The target is a bacterial DUF7678 domain-containing protein with the sequence: MPEHTITTDCVWRNWLGGTVDSLPFAAKICDINSPDGIDNGRVLKLFLYTEDGEQELAAYERGWSIYPTGKQEASMDALIAYCATLPPADDWHIQAGGENPTLC

The starting design is an 84-residue helical minibinder with the sequence: MTKAEREARIRAAIERGAKAIEKFKDNEEFRKVFGDLEDLLALYDLLKQVKEGKISFSQAASFFERMGPYFLRLLEEIIRKVAQ

A model of the two together, with the target as the first chain:
């Protein structure tokens, strides 16, 4: 099975930030599935960046404006699946990966 | 642009955007530009707590590192619409 490395280093309200396979990301996550989310899921907005943070590799905000390709698509798919496993945002301090999440 | 410069630009844009929101909050066209009011309120609350000393600038730095580009674009669009 492919392995992906997800870390979280920023949590504020229903926003989550960190890296997936060394690529920085920011995601807005709904507590439940939503017709506005990616694939009618919990991820309402998603931004994935190059490793240096200078360019967007993926951008979803009520639709895709930038869709990733190749290995980056696989990293993004892993991130989306990970976000779907999270509890409601009020409880994220218990479920965040890596070190204990802090307010940014 | 440095991390500190990005943080300063985001703070300035949010302050200006918050004033614009208050001025035009009942305007239907303005409300359409604010399609993600929740996002702006989340940032406003964070910056308010930083100003009040409840959250340090360094604690807020990861937020600006991760979410800043999106929020900067959102606020710049709002400010541009208000300024026309």
């Amino acid at each position: 099975m492919p392995e992906h490395t997800i870390t979280t280093d920023c949590v504020w309200r229903n926003w989550l930030g960190g890296t997936v396979d060394s690529l920085p990301f920011a995601a807005k996550i709904c507590d439940i599935n939503s017709p506005d989310g990616i694939d009618n899921g919990r991820v309402l907005k998603l931004f994935l960046y190059t490793e240096d943070g200078e360019q967007e590799l993926a951008a979803y905000e009520r639709g895709w404006s930038i869709y990733p390709t190749g290995k980056q698509e696989a990293s993004m798919d892993a991130l989306i699946a990970y976000c779907a496993t999270l509890p409601p945002a009020d409880d994220w301090h218990i479920q965040a990966g890596g070190e204990n999440p802090t307010l940014c | 642009m440095t991390k500190a410069e990005r943080e300063a630009r985001i703070r300035a844009a949010i302050e200006r955007g918050a004033k614009a929101i208050e001025k035009f909050k009942d305007n239907e066209e303005f409300r359409k530009v604010f399609g993600d009011l929740e996002d702006l309120l989340a940032l406003y609350d964070l910056l308010k707590q930083v100003k009040e000393g409840k959250i340090s600038f360094s604690q807020a730095a990861s937020f600006f590192e991760r979410m800043g580009p999106y929020f900067l674009r959102l606020l710049e669009e709002i400010i541009r619409k208000v300024a026309q």

The site lies mainly on the target's strands. Trp12, Trp15, Cys10, Leu16, Ala26 and Phe47 offer a largely nonpolar surface, accompanied by the basic Arg13, Lys28 and Lys45 and the acidic Asp9, Glu56 and Glu61. The binder meets it chiefly with its third and fourth helices and the loops preceding them. All structures and binding outcomes described here come from prediction, and none has been measured. Each step modifies the best design so far, called the template, and is judged against it; substitutions always refer to the binder.

The first step, Gly35Pro + Met67Phe, is predicted to make the binder stick more tightly. On helix 4, Phe67 keeps the methionine's contacts with target Cys10, Trp15, Leu16 and Ala26 and adds Gly17, suggesting that a flat ring covers this patch more fully. The loop residue Pro35 only grazes target Arg62, although its contribution cannot be separated. Binder Arg73 also switches its salt bridge from target Glu56 to Glu61. Both substitutions enter the template.

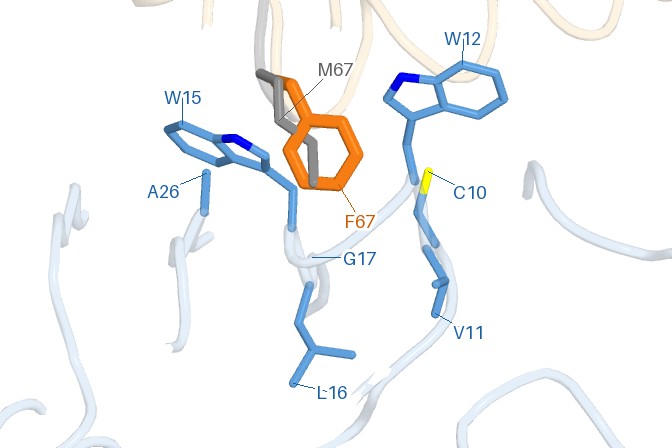
Met67Phe among target Cys10, Trp15, Leu16, Gly17 and Ala26, with the old side chain in gray, the new in orange and target residues in blue. Each close-up shows one of several predicted models, with close polar atoms joined by dashes; the text goes by what most predictions agree on, which may be fewer bonds.

If this template is edited by Phe63Ala + Arg66Val, it is expected to bind less strongly. Ala63 gives up the ring's packing against target Trp12 and Leu103, while Val66 stays beside target Asp9 but cannot form the arginine's salt bridge. Either loss on helix 4 could be responsible, and the pair is set aside.

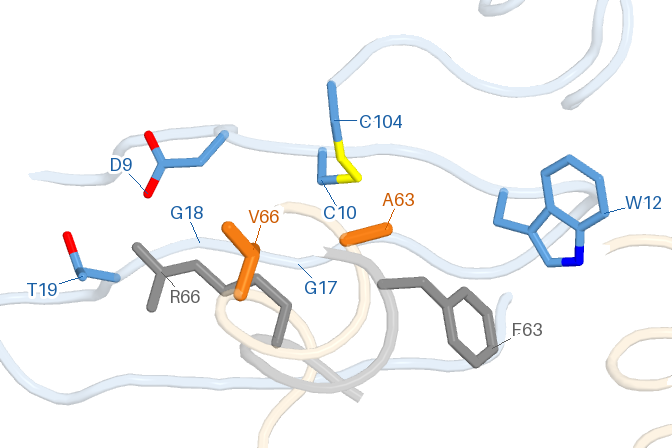
Phe63Ala + Arg66Val near target Asp9, Cys10, Trp12 and Gly17.

The computed binding call for Ile55Tyr + Phe67Ile is a loss. In the loop before helix 4, Tyr55 retains contact with target Leu103 but not Trp12. Ile67 no longer reaches target Leu16 or Gly17, consistent with a branched side chain covering less of the strand than a ring. The template stands.

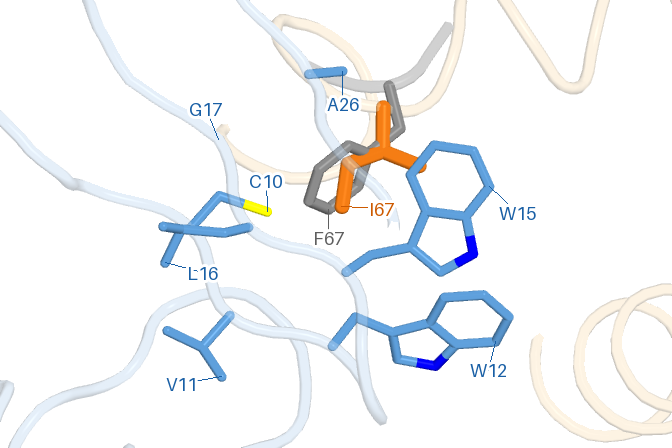
Phe67Ile beside target Cys10, Trp15, Leu16, Gly17 and Ala26.

With Ile55Trp + Phe71Met, the modelled association seems to deteriorate sharply. In the template, Ile55 rests against target Trp12 and Leu103, and Phe71 of helix 4 against target Trp15. The variant cannot be placed reliably, so crowding at 55 and lost aromatic packing at 71 remain conjectures. Neither substitution is kept.

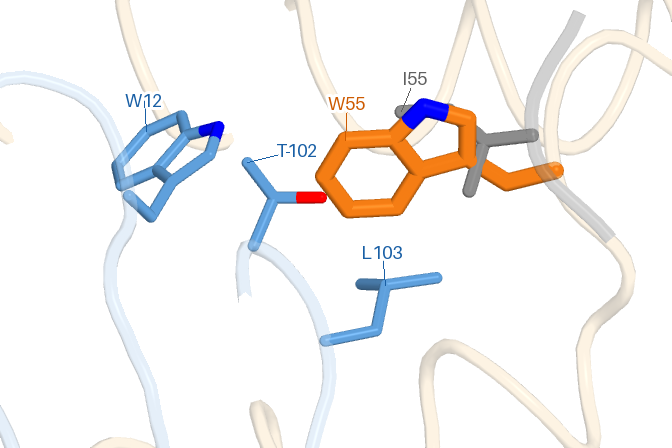
Ile55Trp with target Trp12, Thr102 and Leu103.

For the Ile55Leu + Arg73Ala variant, binding probably weakens, according to the prediction. Leu55, although an isomer of isoleucine, has no lasting hold on target Trp12 or Leu103, which hints that shape matters here. Ala73 simultaneously removes the salt bridge to target Glu61. Both are discarded.

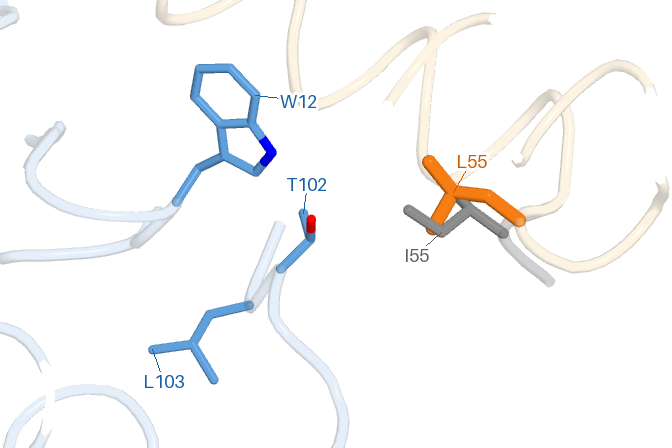
Ile55Leu with target Trp12, Thr102 and Leu103.

Put simply, Met1Asn + Tyr70Asp is predicted to make the binder stick far less tightly. The terminal Met1 merely brushes target Glu54, whereas Tyr70 on helix 4 lies against target Trp15 and Phe47 and hydrogen-bonds to Lys45. A short carboxylate would plausibly suit those aromatic neighbours poorly, but no dependable complex emerges to confirm this. The template is unchanged.

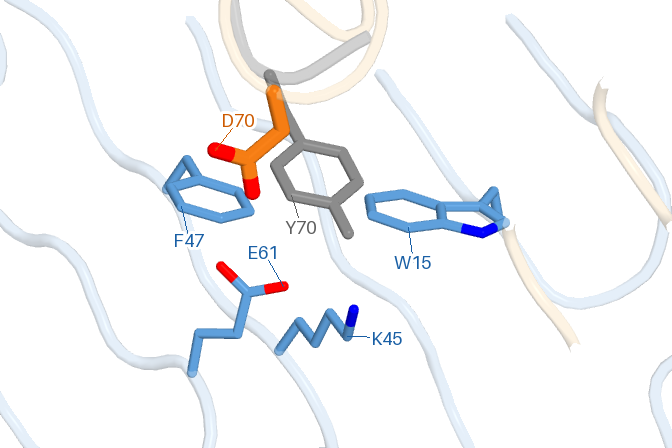
Tyr70Asp among target Trp15, Lys45, Phe47 and Glu61.

If the binder receives Arg6Lys + Glu38Lys, it is expected to bind less strongly. Two salt bridges disappear, one from position 6 on helix 1 to target Glu54 and one from position 38 on helix 3 to target Lys28. The first substitution preserves charge but shortens reach, and the second reverses the charge that complemented a target lysine. Neither is adopted.

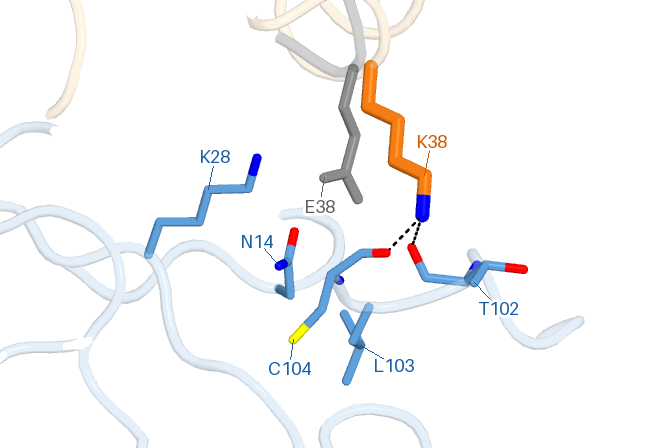
Glu38Lys with target Asn14, Lys28 and Leu103.

The computed call for Glu38Asp + Ser62Asn is a gain. Asp38 maintains the salt bridge to target Lys28, and Asn62 on helix 4 touches target Cys104 as the serine does. A shorter acid may sacrifice less flexibility on pairing, but the unchanged contacts do not explain the result. Both substitutions join the template.

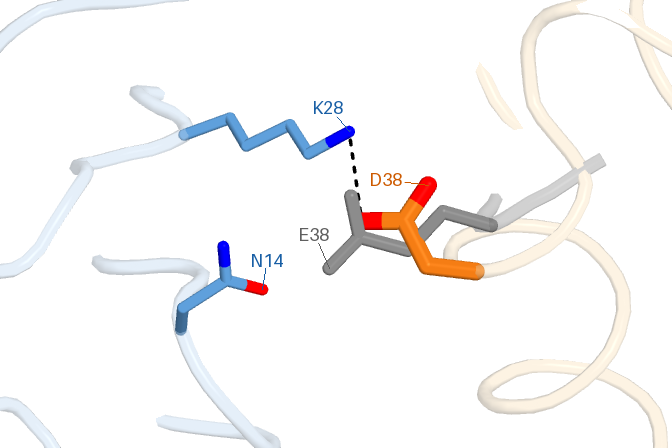
Glu38Asp beside target Asn14 and Lys28.

With Phe71Leu, the predicted association deteriorates greatly. Leucine loses the ring's contact with target Trp15, and binder Ala42, Asp45 and Ile55 lose interactions with target Trp12; new contacts elsewhere on helix 4 evidently do not compensate. Because this substitution stands alone, it suggests that position 71 needs the size or aromatic face of phenylalanine as well as hydrophobicity. Phe71 stays.

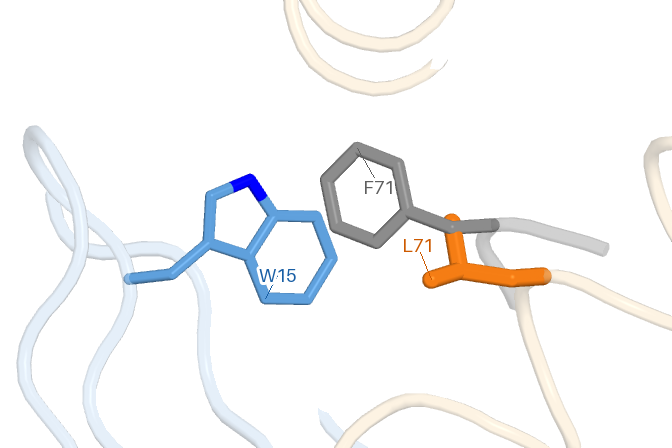
Phe71Leu beside target Trp15.

For the Ala83Glu variant, modelled binding persists essentially unchanged. The position lies at the end of helix 4, where neither side chain engages the target steadily, so the added charge presumably has little to act on. The template keeps alanine.

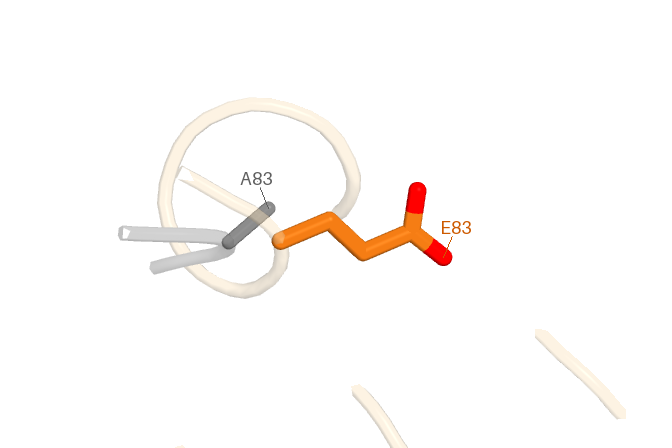
Ala83Glu, with no target residue near enough to be drawn.

Tyr70Leu is predicted to make the binder stick much less tightly. The template's tyrosine contacts target Trp15, Lys45, Phe47 and Glu61, with a hydrogen bond to Lys45. Leucine supplies neither ring nor hydroxyl, and the variant finds no convincing bound arrangement. Together with the aspartate variant, this suggests that neither polarity nor hydrophobicity alone suffices, and Tyr70 is retained.

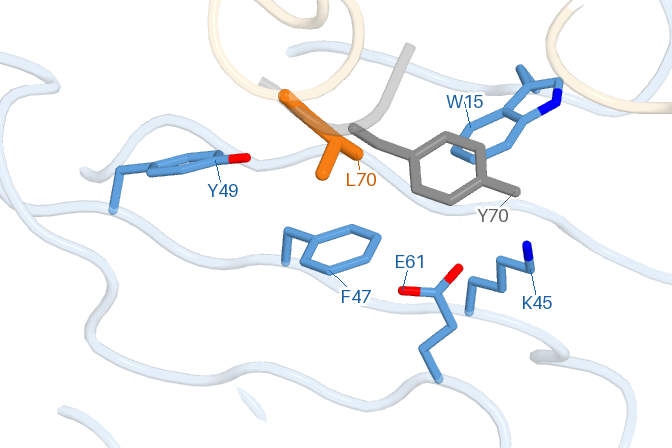
Tyr70Leu among target Trp15, Lys45, Phe47, Tyr49 and Glu61.

If the template is edited by Asp38Ser + Asp45Glu, weaker binding is expected. Ser38 reduces the salt bridge with target Lys28 to a glancing contact. Glu45 still leans on target Trp12 but no longer pairs with Arg13, so conserving a charge does not guarantee conserving its interaction. Helix 3 thus loses ionic links at both positions, and the pair is dropped.

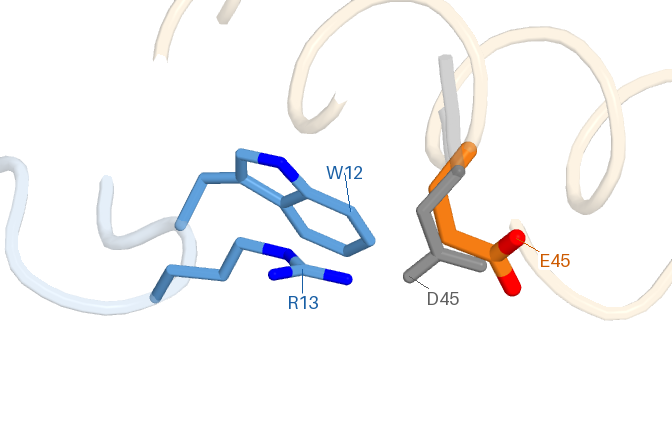
Asp45Glu beside target Trp12 and Arg13.

The predicted binding call for Val33Ala is a gain. Neither residue at this helix 2 position makes steady contact with the target, yet the binder's nearby acids change partners. Asp36 exchanges target Arg62 for Lys28, Asp38 moves from target Lys28 to Arg13, and Asp39 gains a bridge to target Arg13 while losing its packing against Trp15. The smaller side chain may act indirectly, by letting this segment settle differently. Ala33 is carried forward.

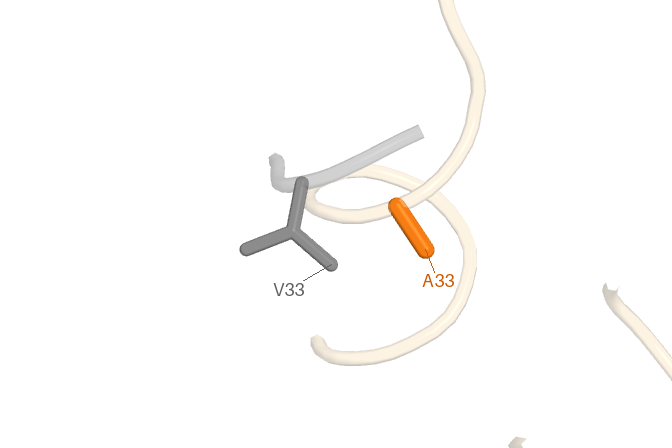
Val33Ala, with the old binder superimposed on the new pose and no target residue close enough to be drawn.

With Asp36Trp + Asp39Trp, the computed association seems to deteriorate severely. In the template, the loop residue Asp36 pairs with target Lys28 and Lys45, while Asp39 on helix 3 pairs with target Arg13 and Lys28 and hydrogen-bonds to Trp15. Bulky neutral rings cannot reproduce those salt bridges, a likely cause, although the variant's placement is too uncertain to inspect. Both aspartates remain.

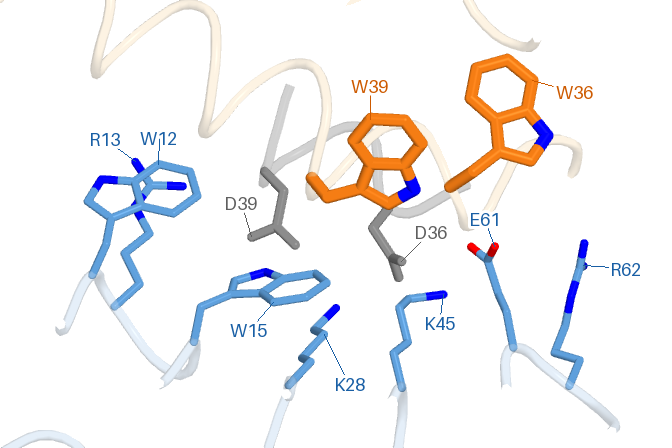
Asp36Trp + Asp39Trp among target Arg13, Trp15, Lys28 and Lys45.

For the Arg66Lys + Phe71Val variant, binding is predicted to fall steeply. The template's Arg66 bridges to target Asp9 and lies along Cys10, Gly17 and Gly18, while its Phe71 now touches both target Trp12 and Trp15. No trustworthy pose is obtained. Loss of the ring would fit the earlier results at 71, but the lysine may also contribute, and neither is kept.

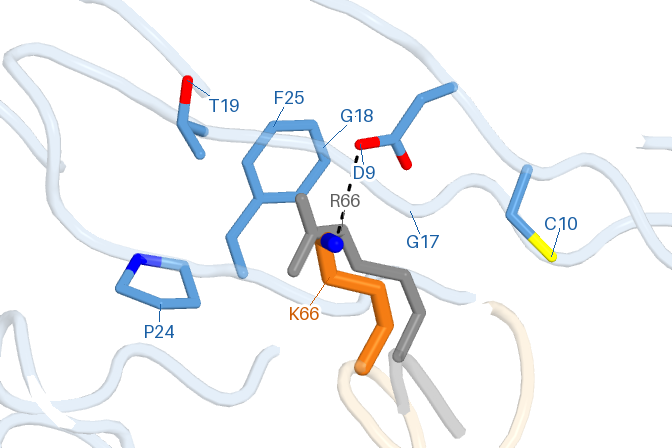
Arg66Lys near target Asp9, Cys10, Gly17 and Gly18.

Put simply, Ile14Val + Val50Ser is expected to make the binder stick far less tightly. These positions, on helices 1 and 3, have no stable target contact before or after. The contact changes that accompanied Val33Ala are reversed, however, including the bridges from binder Asp38 and Asp39 to target Arg13. Smaller or more polar side chains may disturb the binder's own packing, though the contacts do not establish this. The template stands.

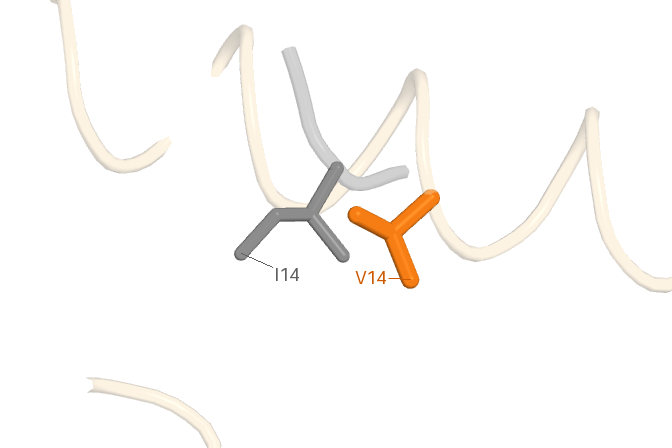
Ile14Val, with no target residue within drawing distance.

The modelled call for Asp36Gln + Ala42Leu is a large loss. Neutral Gln36 forfeits the bridges to target Lys28 and Lys45. On helix 3, Leu42 still touches target Arg13 but trades packing against Trp12 for a backbone hydrogen bond. Binder Leu43 also leaves that tryptophan, and binder Asp38 and Asp39 turn from the arginine to target lysines. Lost charge and added bulk are both plausible causes, and neither substitution is retained.

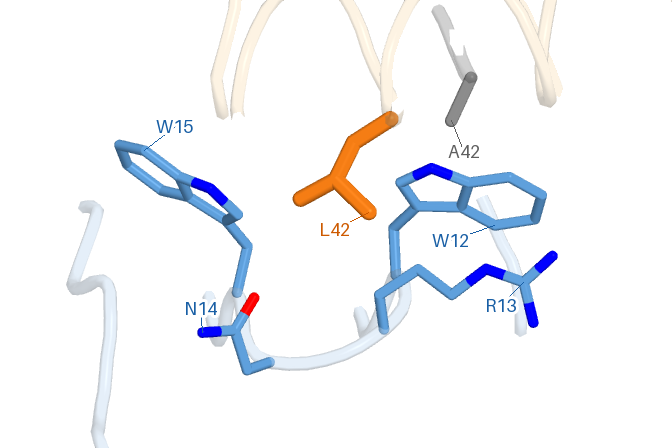
Ala42Leu beside target Trp12, Arg13, Asn14 and Trp15.

The best design overall therefore carries Val33Ala + Gly35Pro + Glu38Asp + Ser62Asn + Met67Phe. It is predicted to bind far better than the starting design, and its interface is modelled with confidence.

Its sequence is: MTKAEREARIRAAIERGAKAIEKFKDNEEFRKAFPDLDDLLALYDLLKQVKEGKISFSQAANFFERFGPYFLRLLEEIIRKVAQ

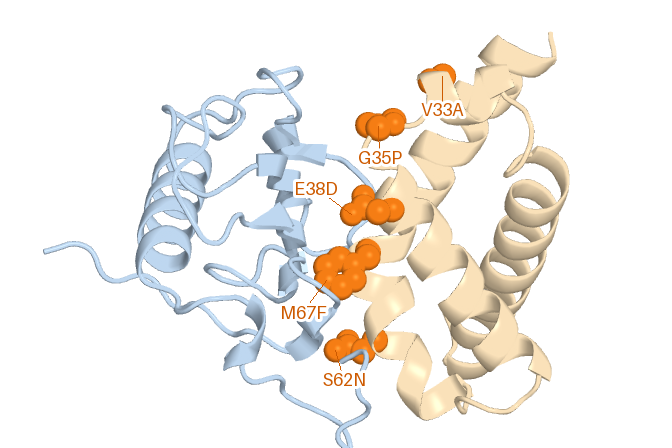
The final complex, with the target in pale blue, the binder in pale orange and the side chains that differ from the start as orange spheres.

Against this target, the predictions favor an aromatic face on helix 4 gathered around target Trp12 and Trp15. The clearest requirements are binder Tyr70, which combines ring packing with hydrogen bonding, and Phe71, since leucine alone at either position is very costly. Paired substitutions give less direct support to phenylalanine at 63 and 67, isoleucine at 55, and arginine at 66 and 73 opposite target acids.

The predictions also favor short acids at binder positions 36, 38 and 39, facing target Arg13, Lys28 and Lys45, with alanine at 33 and perhaps at 42. Binder Pro35 and Asn62 accompany improvements without being tested alone, and position 83 tolerates a negative charge. The changes to avoid are replacing the interface rings with aliphatic or charged side chains, neutralizing or reversing the acidic patch and, more tentatively, adding bulk at 42 or 55 or trimming the nonpolar residues at 14 and 50, which may support the interface without touching the target.